# Substitutions in a minibinder against ribosome-binding factor A

The target is ribosome-binding factor A from Bacillales.

Target sequence: MKLRVQRIALQLQREMSDILQHHLKDPRIGFVTVTDVDVTNDLAYAKIYVSVMGTEEQKQESMRGLERAKGFIRSELGARMRLRVVPELQFRLDQSIDYSARIEHVLHEILPPDDTLKVERKGDDEDQ

Starting binder: SREEMLRAFLRFLRKKIERDAVIIKILEKHFKRNPSPKNQEGLEEVRKKAKKNKRIFQILLALL

Co-folded model of the target and the binder:
């Protein structure tokens, strides 16, 4: 049922976050954060969206490391979640913690250029 | 260490969450004066990302 799938996705995000923070041994994998989990209704596949700190090269190296660790990660998830069949993991790089280019453009139209939130003042609105 | 990196990321994410709240208020004010399907979609995009950032923060904070 949809509620069960939603609960599994949230639990996957929690367990995956712990595995990535505490249980990966590969030093080539940098700091990786789970940003979202999307699971199919039949529980066959799970998209694991991750944000990776570093240069583009470091990001790609971390993604390759996650692919190398996929078997270990699936084994850990199976033990933690007591699933008969663990979903197939599909790692996706997520660089969208920030807003889309369209929203950034609107912000630039509304706010002062550069250092926007730091230089934003109510002074222009205080004509008293 | 990974704990130090986690704490640093949590500080970054907390600042991001605070900034998200300010940005949402600014966009709500602006898009109220200029309503359109595109502006409504943009505002929902920002709100969705703000919720996602809060969830990430809560999950990672629990791992300390």
């Amino acid at each position: 049922m949809k509620l069960r799938v939603q609960r599994i996705a949230l639990q996957l995000q929690r367990e995956m976050s712990d595995i990535l923070q505490h249980h990966l041994k590969d030093p080539r994998i940098g700091f990786v954060t789970v940003t979202d989990v999307d699971v199919t209704n039949d529980l066959a596949y799970a998209k694991i969206y991750v944000s990776v700190m570093g240069t583009e090269e470091q990001k790609q190296e971390s993604m390759r490391g996650l692919e190398r660790a996929k078997g270990f990660i699936r084994s850990e998830l199976g033990a933690r979640m007591r699933l008969r069949v663990v979903p197939e993991l599909q790692f996706r790089l997520d660089q969208s913690i920030d807003y889309s280019a369209r929203i950034e453009h609107v912000l630039h139209e509304i706010l002062p250029p550069d250092d926007t939130l730091k230089v934003e003042r109510k002074g222009d609105d205080e004509d008293q | 260490s990974r704990e130090e990196m986690l704490r640093a990321f949590l500080r970054f994410l907390r600042k991001k969450i605070e900034r998200d709240a300010v940005i949402i208020k600014i966009l709500e004010k602006h898009f109220k004066r200029n309503p359109s399907p595109k502006n409504q979609e943009g505002l929902e995009e920002v709100r969705k990302k703000a919720k996602k950032n809060k969830r990430i923060f809560q999950i990672l904070l629990a791992l300390l």

Every structure and binding outcome here is a computed prediction, not a measurement.

## D20Y/I59D

In the starting binder, Asp20 on helix 1 hydrogen-bonds to target Tyr99, and Ile59 on helix 2 rests against target Gln13 and Arg14. With D20Y/I59D, would the complex be more or less stable?

Prediction: Much less stable.

The candidate has no reliable pose to inspect. Tyrosine may crowd its site, or aspartate may suit a packing position poorly.

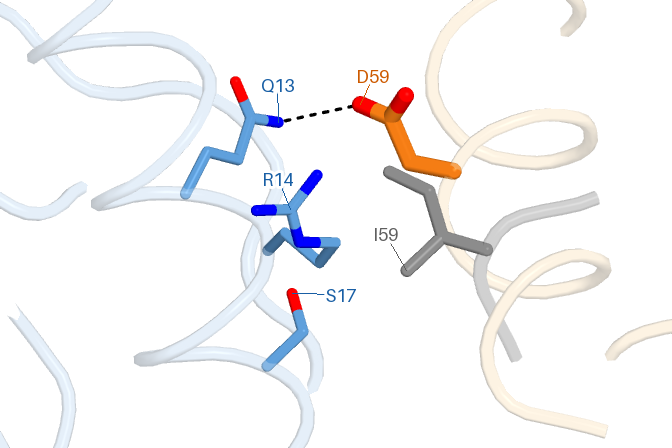
I59D beside target Gln13, Arg14 and Ser17, with the old side chain gray, the new one orange and target residues blue. Each close-up shows one of several predicted models, with close polar atoms joined by dashes; the text follows the consensus of the predictions, so the two can differ.

## L6I/I26E

On binder helix 1, Leu6 touches target Phe31 and Ile26 touches target Leu111. Assuming L6I/I26E is introduced, is binding predicted to drop?

Prediction: Yes, it is predicted to drop.

The binder's placement becomes uncertain. A charged glutamate beside the target's nonpolar leucine is a plausible cause, though isoleucine's different branching could also matter.

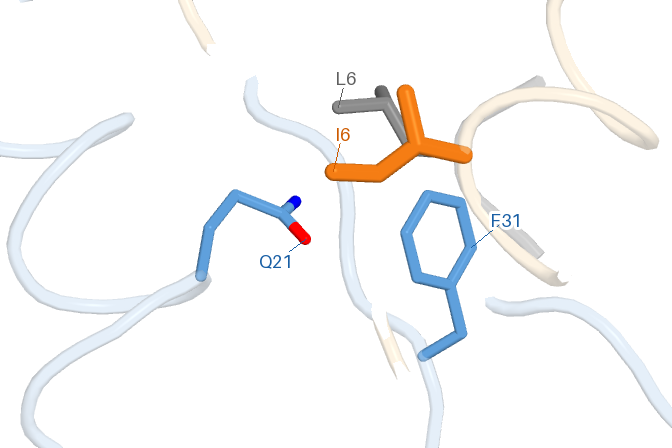
L6I with target Gln21 and Phe31.

## F9L/K38W

Binder Phe9, on helix 1, lies against target Phe31, Thr33 and Ile97. On helix 2, Lys38 hydrogen-bonds through its backbone to target Arg102. What does F9L/K38W mean for target engagement?

Prediction: Probably much weaker engagement.

No dependable arrangement emerges. Leucine may fail to fill the space left by the aromatic ring, or the bulky tryptophan may disturb its surroundings.

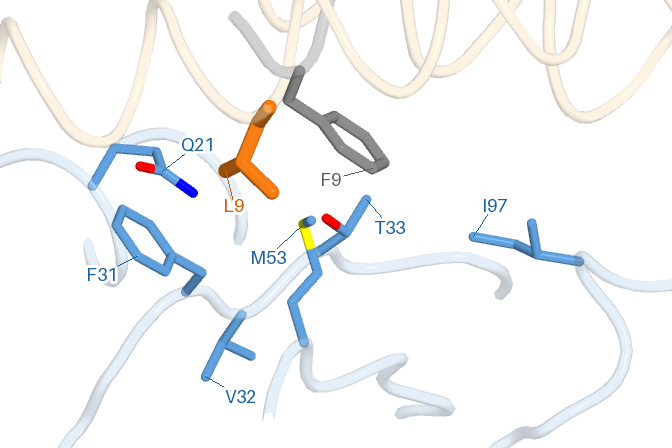
F9L among target Phe31, Thr33, Met53 and Ile97.

## R19E/K49Q

Binder Arg19, on helix 1, touches target Leu117, while Lys49, on helix 2, lies along target Asp98 and Tyr99. Would R19E/K49Q be a gain or a loss for binding?

Prediction: A gain, and this candidate becomes the running best.

Glu19 has no lasting contact, and Gln49 only grazes target Ser96 and Ile97. Some contacts elsewhere disappear, but binder Arg55 gains a hydrogen bond to target Gln13 and a salt bridge with target Asp36. The benefit may therefore be indirect.

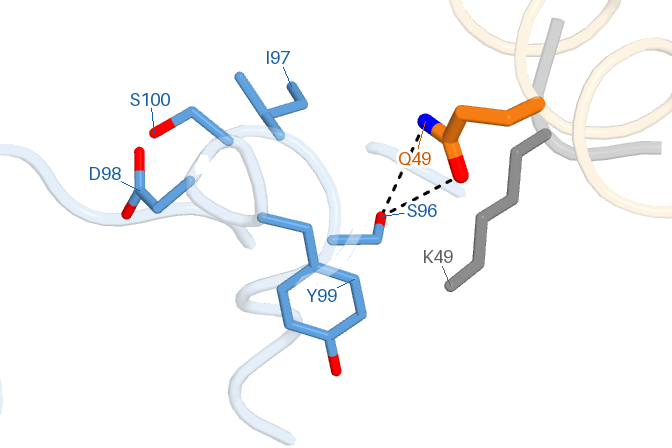
K49Q beside target Ser96, Ile97, Asp98 and Tyr99.

## R2M/F12R/K16V

On binder helix 1, Arg2 touches target Gln21 and hydrogen-bonds to the backbone of target Ile29 and Gly30. Binder Phe12 and Lys16 brush target Ile97. Would R2M/F12R/K16V make the complex more or less stable?

Prediction: Far less stable.

The binder cannot be placed with confidence. Methionine cannot reproduce arginine's hydrogen bonds, which may explain part of the loss.

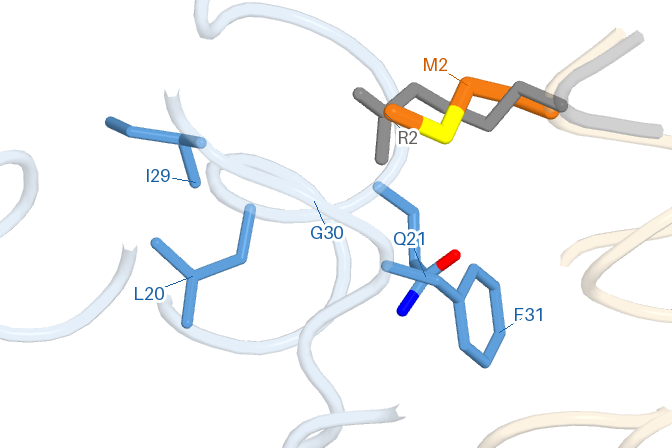
R2M near target Gln21, Ile29 and Gly30.

## V22R/L60N

Binder Val22, on helix 1, makes no persistent contact, and Leu60, on helix 2, skims target Gln21 and Thr33. If V22R/L60N goes in, is binding expected to fall?

Prediction: No, it is expected to rise. Both substitutions join the running best.

Arg22 lightly touches target Leu117, as Asn60 does target Thr33. Target Gln21 gains a hydrogen bond with the backbone of binder Arg2 and packing from binder Leu6, while binder Gln49 bonds to the backbone of target Ser96. These additions suggest a better overall fit.

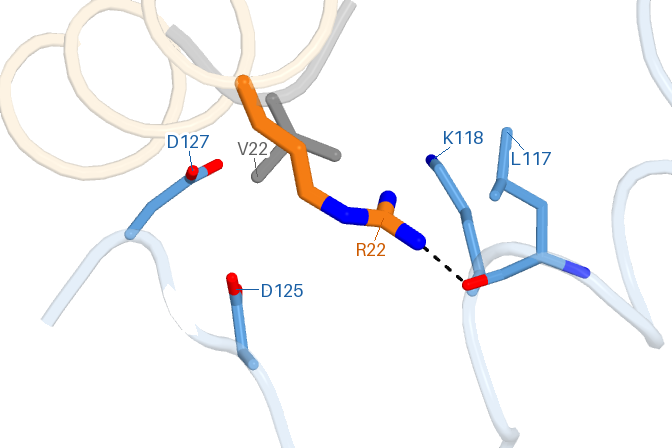
V22R with target Leu117, Lys118, Asp125 and Asp127.

## K16I/V46F/R55P

Binder Lys16 contacts target Ile97. On helix 2, Val46 meets target Tyr99 and Ile103, and Arg55 engages target Leu10, Gln13 and Asp36. How would K16I/V46F/R55P affect engagement?

Prediction: Probably much weaker engagement.

The binder shifts, with Ile16 against target Tyr99, Phe46 grazing target Ile103 and Pro55 making no stable contact. Proline removes arginine's polar bonds and tends to disrupt helices, making it a likely contributor.

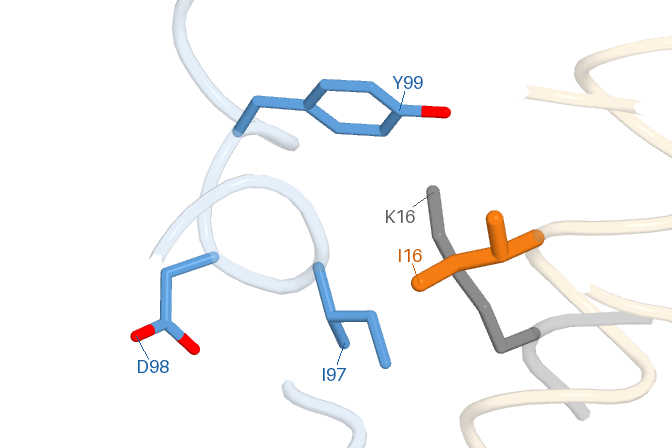
K16I beside target Ile97, Asp98 and Tyr99.

## N53L/I59M

On binder helix 2, Asn53 just reaches target Ile97, and Ile59 sits against target Gln13 and Arg14. Is N53L/I59M a gain or a loss for binding?

Prediction: A large loss.

In an altered pose, Leu53 packs against target Ile97, but Met59 keeps only target Gln13. Binder Lys52 and Arg55 lose their packing against target Thr35 and Leu10, respectively. Flexible methionine may seat this helix less well than branched isoleucine.

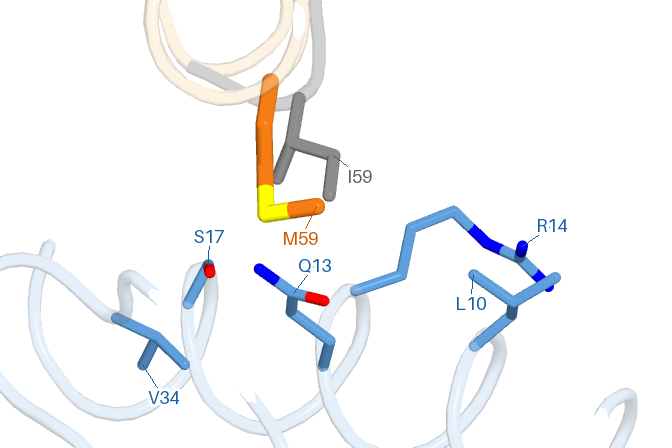
I59M among target Leu10, Gln13, Arg14 and Ser17.

## I26L/K52Y/R55Q

Binder Ile26 touches target Leu111. Binder Lys52 meets target Thr35, pairs with Asp94 and hydrogen-bonds to Ser96, while binder Arg55 holds target Leu10, Gln13 and Asp36. Would the complex be more or less stable with I26L/K52Y/R55Q?

Prediction: Much less stable.

The binder moves. Leu26 contacts target Leu111 and Val119, Tyr52 lies on target Ile97, and Gln55 has no regular partner. Losing both salt bridges to the target's aspartates probably outweighs the new packing.

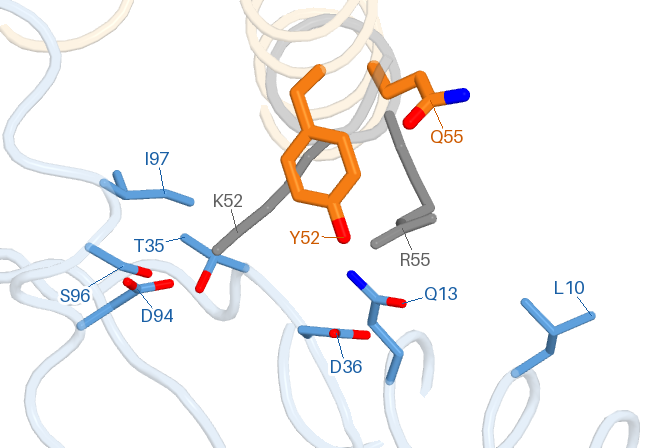
K52Y and R55Q with target Gln13, Asp36, Asp94 and Ile97.

## K25M/I56L

Binder Lys25, on helix 1, has no consistent contact, while Ile56, on helix 2, rests on target Thr35. Given K25M/I56L, is binding predicted to drop?

Prediction: Yes, a drop is predicted.

Met25 remains unengaged and Leu56 still meets target Thr35, so the local contacts do not explain the result. The pose shifts, however, and binder Arg2 and Leu6 lose interactions with target Gln21.

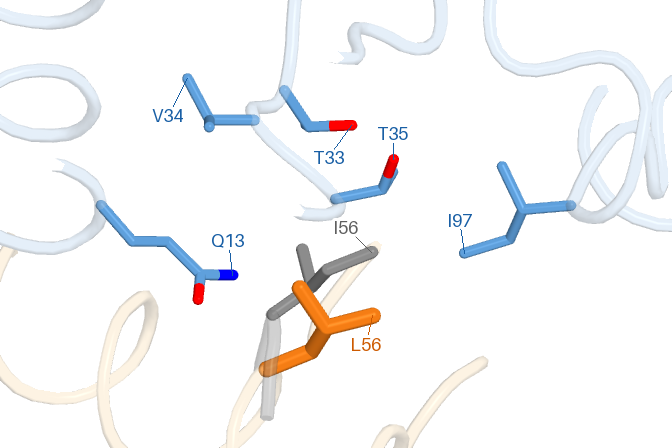
I56L near target Thr33, Val34 and Thr35.

## R22W/R55S

Binder Arg22 grazes target Leu117, and Arg55 reaches target Leu10, Gln13 and Asp36. What follows from R22W/R55S for engagement?

Prediction: Probably far weaker engagement.

Neither new residue maintains a target contact. Serine is short and uncharged, so losing arginine's interactions is the likeliest cause. Binder Lys52 picks up a salt bridge with target Asp36, apparently without making up the difference.

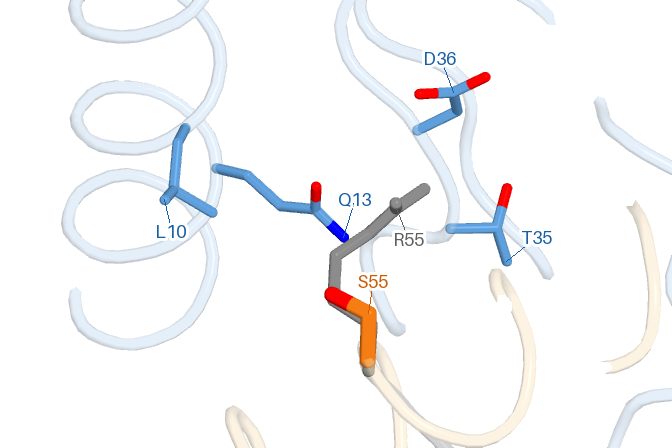
R55S with target Leu10, Gln13, Thr35 and Asp36.

## K48R/N60D

On binder helix 2, Lys48 lacks a lasting contact and Asn60 brushes target Thr33. Would K48R/N60D bring a gain or a loss in binding?

Prediction: Neither one, so the running best stays.

Arg48 is also unengaged, and Asp60 only skims target Ser17 and Thr33. Such marginal involvement may explain the tolerance.

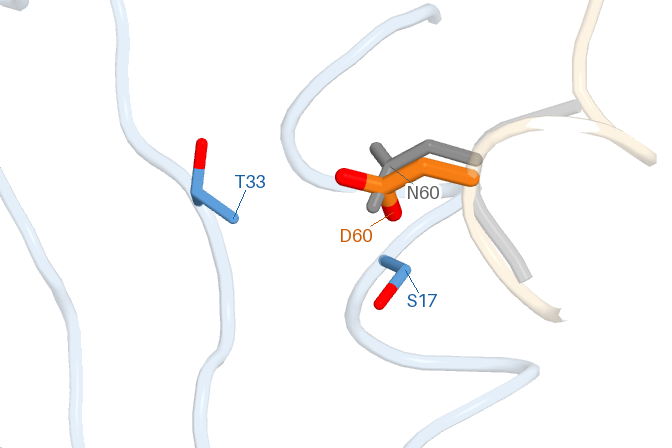
N60D beside target Ser17 and Thr33.

## D20S/Q49L

Binder Asp20 hydrogen-bonds to target Tyr99, and Gln49 to the backbone of target Ser96. Does D20S/Q49L leave the complex more or less stable?

Prediction: About equally stable, and the pair is not kept.

In a shifted pose, Ser20 has no steady partner, Leu49 lies against target Tyr99, and binder Lys38 reaches target Glu109. New packing may offset the lost hydrogen bonds.

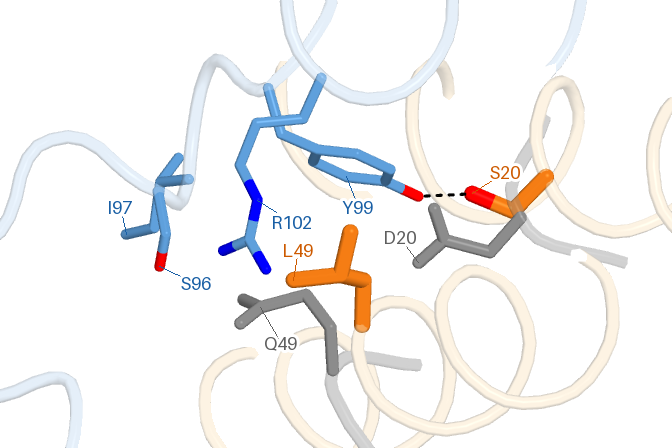
Q49L and D20S with target Ser96, Ile97, Tyr99 and Arg102.

## K16Q/Q49R/L61E

Binder Lys16 touches target Ile97, Gln49 bonds to target Ser96, and Leu61, near the end of helix 2, has no persistent contact. Under K16Q/Q49R/L61E, is binding expected to drop?

Prediction: No, it is expected to stay level. The running best is unchanged.

The binder repositions, and none of the new residues holds a target contact. This suggests that the interactions they replace are dispensable here.

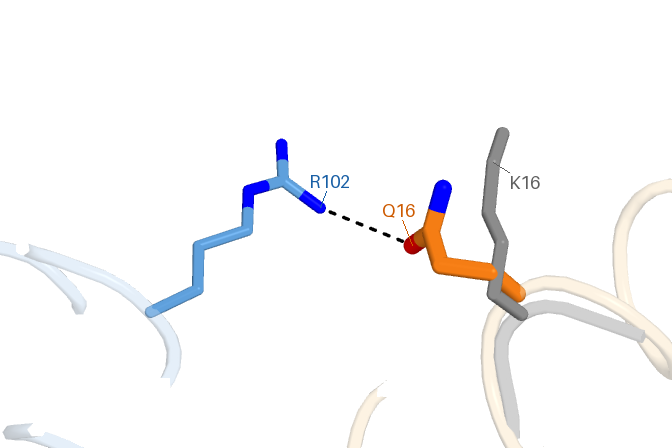
K16Q near target Arg102, with the old binder overlaid on the new pose.

## L6S/K16F

Binder Leu6 lies against target Gln21 and Phe31, and Lys16 against target Ile97. What would L6S/K16F do to engagement?

Prediction: Probably weaken it.

Ser6 retains only target Phe31, while Phe16 touches target Ile97 and Tyr99. Binder Asp20 and Ile23 both lose that tyrosine. Serine may offer too little nonpolar surface, or phenylalanine may displace its neighbors' contacts.

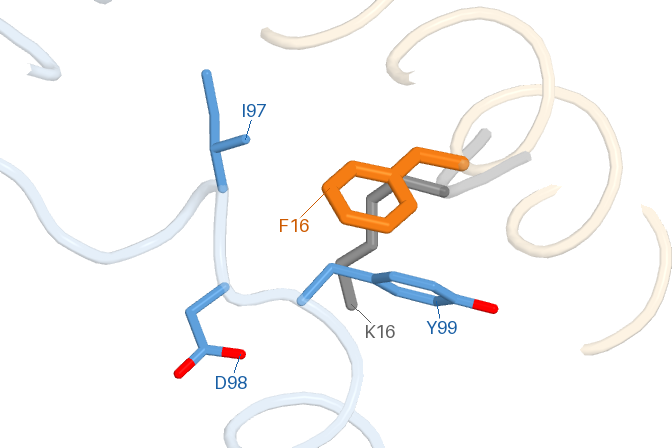
K16F beside target Ile97, Asp98 and Tyr99.

## L6Y/I26V

Binder Leu6 contacts target Gln21 and Phe31, and Ile26 contacts target Leu111. Does binding gain or lose from L6Y/I26V?

Prediction: It loses.

Tyr6 keeps both partners and hydrogen-bonds to the backbone of target Val32, while Val26 meets target Ile110 and Leu111. Binder Arg2 loses its backbone bond to target Gln21, but the contacts give no clear explanation.

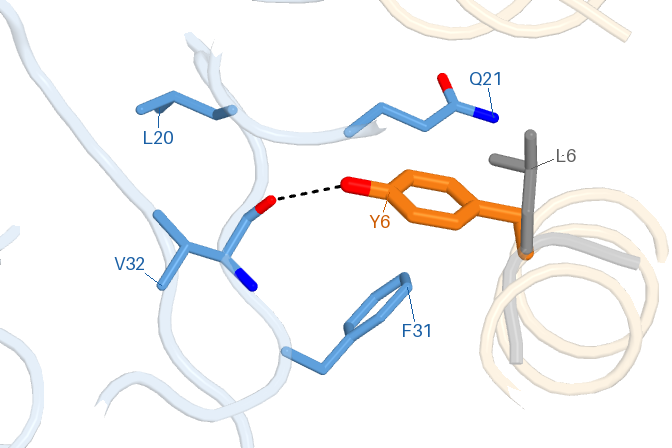
L6Y among target Leu20, Gln21, Phe31 and Val32.

## F12M/E19R/N53F

Binder Phe12 rests on target Ile97, which binder Asn53 only brushes, and Glu19 grazes target Tyr99. With F12M/E19R/N53F, would the complex be more or less stable?

Prediction: More stable, making this the running best.

The pose shifts. Met12 and Phe53 both pack against target Ile97, and the restored Arg19 forms a salt bridge with target Glu104 and touches target Val119. Binder Lys16 adds a hydrogen bond to the backbone of target Ile97. Nonpolar packing and charge pairing may both help, though their shares cannot be separated.

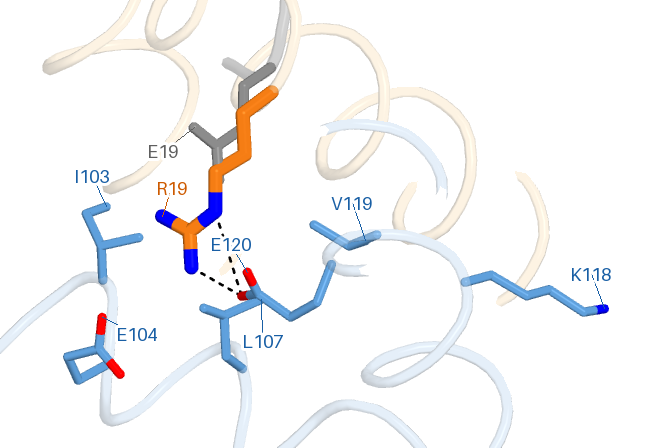
E19R with target Glu104, Leu107 and Val119.

## The overall best design

The F12M/E19R/N53F candidate ranks highest and is predicted to bind far better than the start, with a confidently modeled interface. Its net changes are F12M/V22R/K49Q/N53F/L60N.

Final binder: SREEMLRAFLRMLRKKIERDARIIKILEKHFKRNPSPKNQEGLEEVRKQAKKFKRIFQINLALL

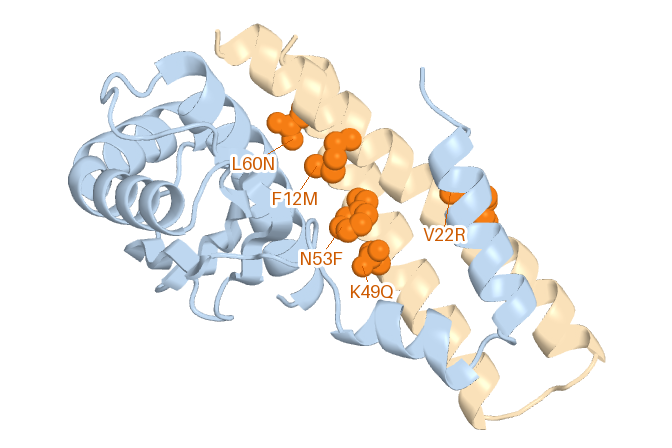
The final complex, with the target pale blue, the binder pale orange and side chains that differ from the start as orange spheres.

## What this target wants from a binder

Every candidate combines substitutions, so preferences at single positions are inferences.

On binder helix 2, the predictions favor long, positive side chains at Lys52 and Arg55, facing target Asp94 and Asp36. Every candidate that replaces Arg55 fares much worse. They also favor branched, nonpolar Ile56 against target Thr35, and Ile59 against target Gln13 and Arg14.

On binder helix 1, they favor the hydrogen-bond donor Arg2 at the target's Ile29 loop, hydrophobic Leu6 and Phe9 against target Phe31, and Ile26 against target Leu111. The best design also surrounds target Ile97 with nonpolar Phe9, Met12 and Phe53, and pairs Arg19 with target Glu104. Binder positions 48, 49 and 60 appear more permissive.

The predictions argue against removing the positive charges at binder positions 52 and 55, putting proline in helix 2, or placing acidic residues at packing positions 26 and 59. Even swaps between leucine and isoleucine appear in losing candidates, suggesting that shape matters here alongside hydrophobicity.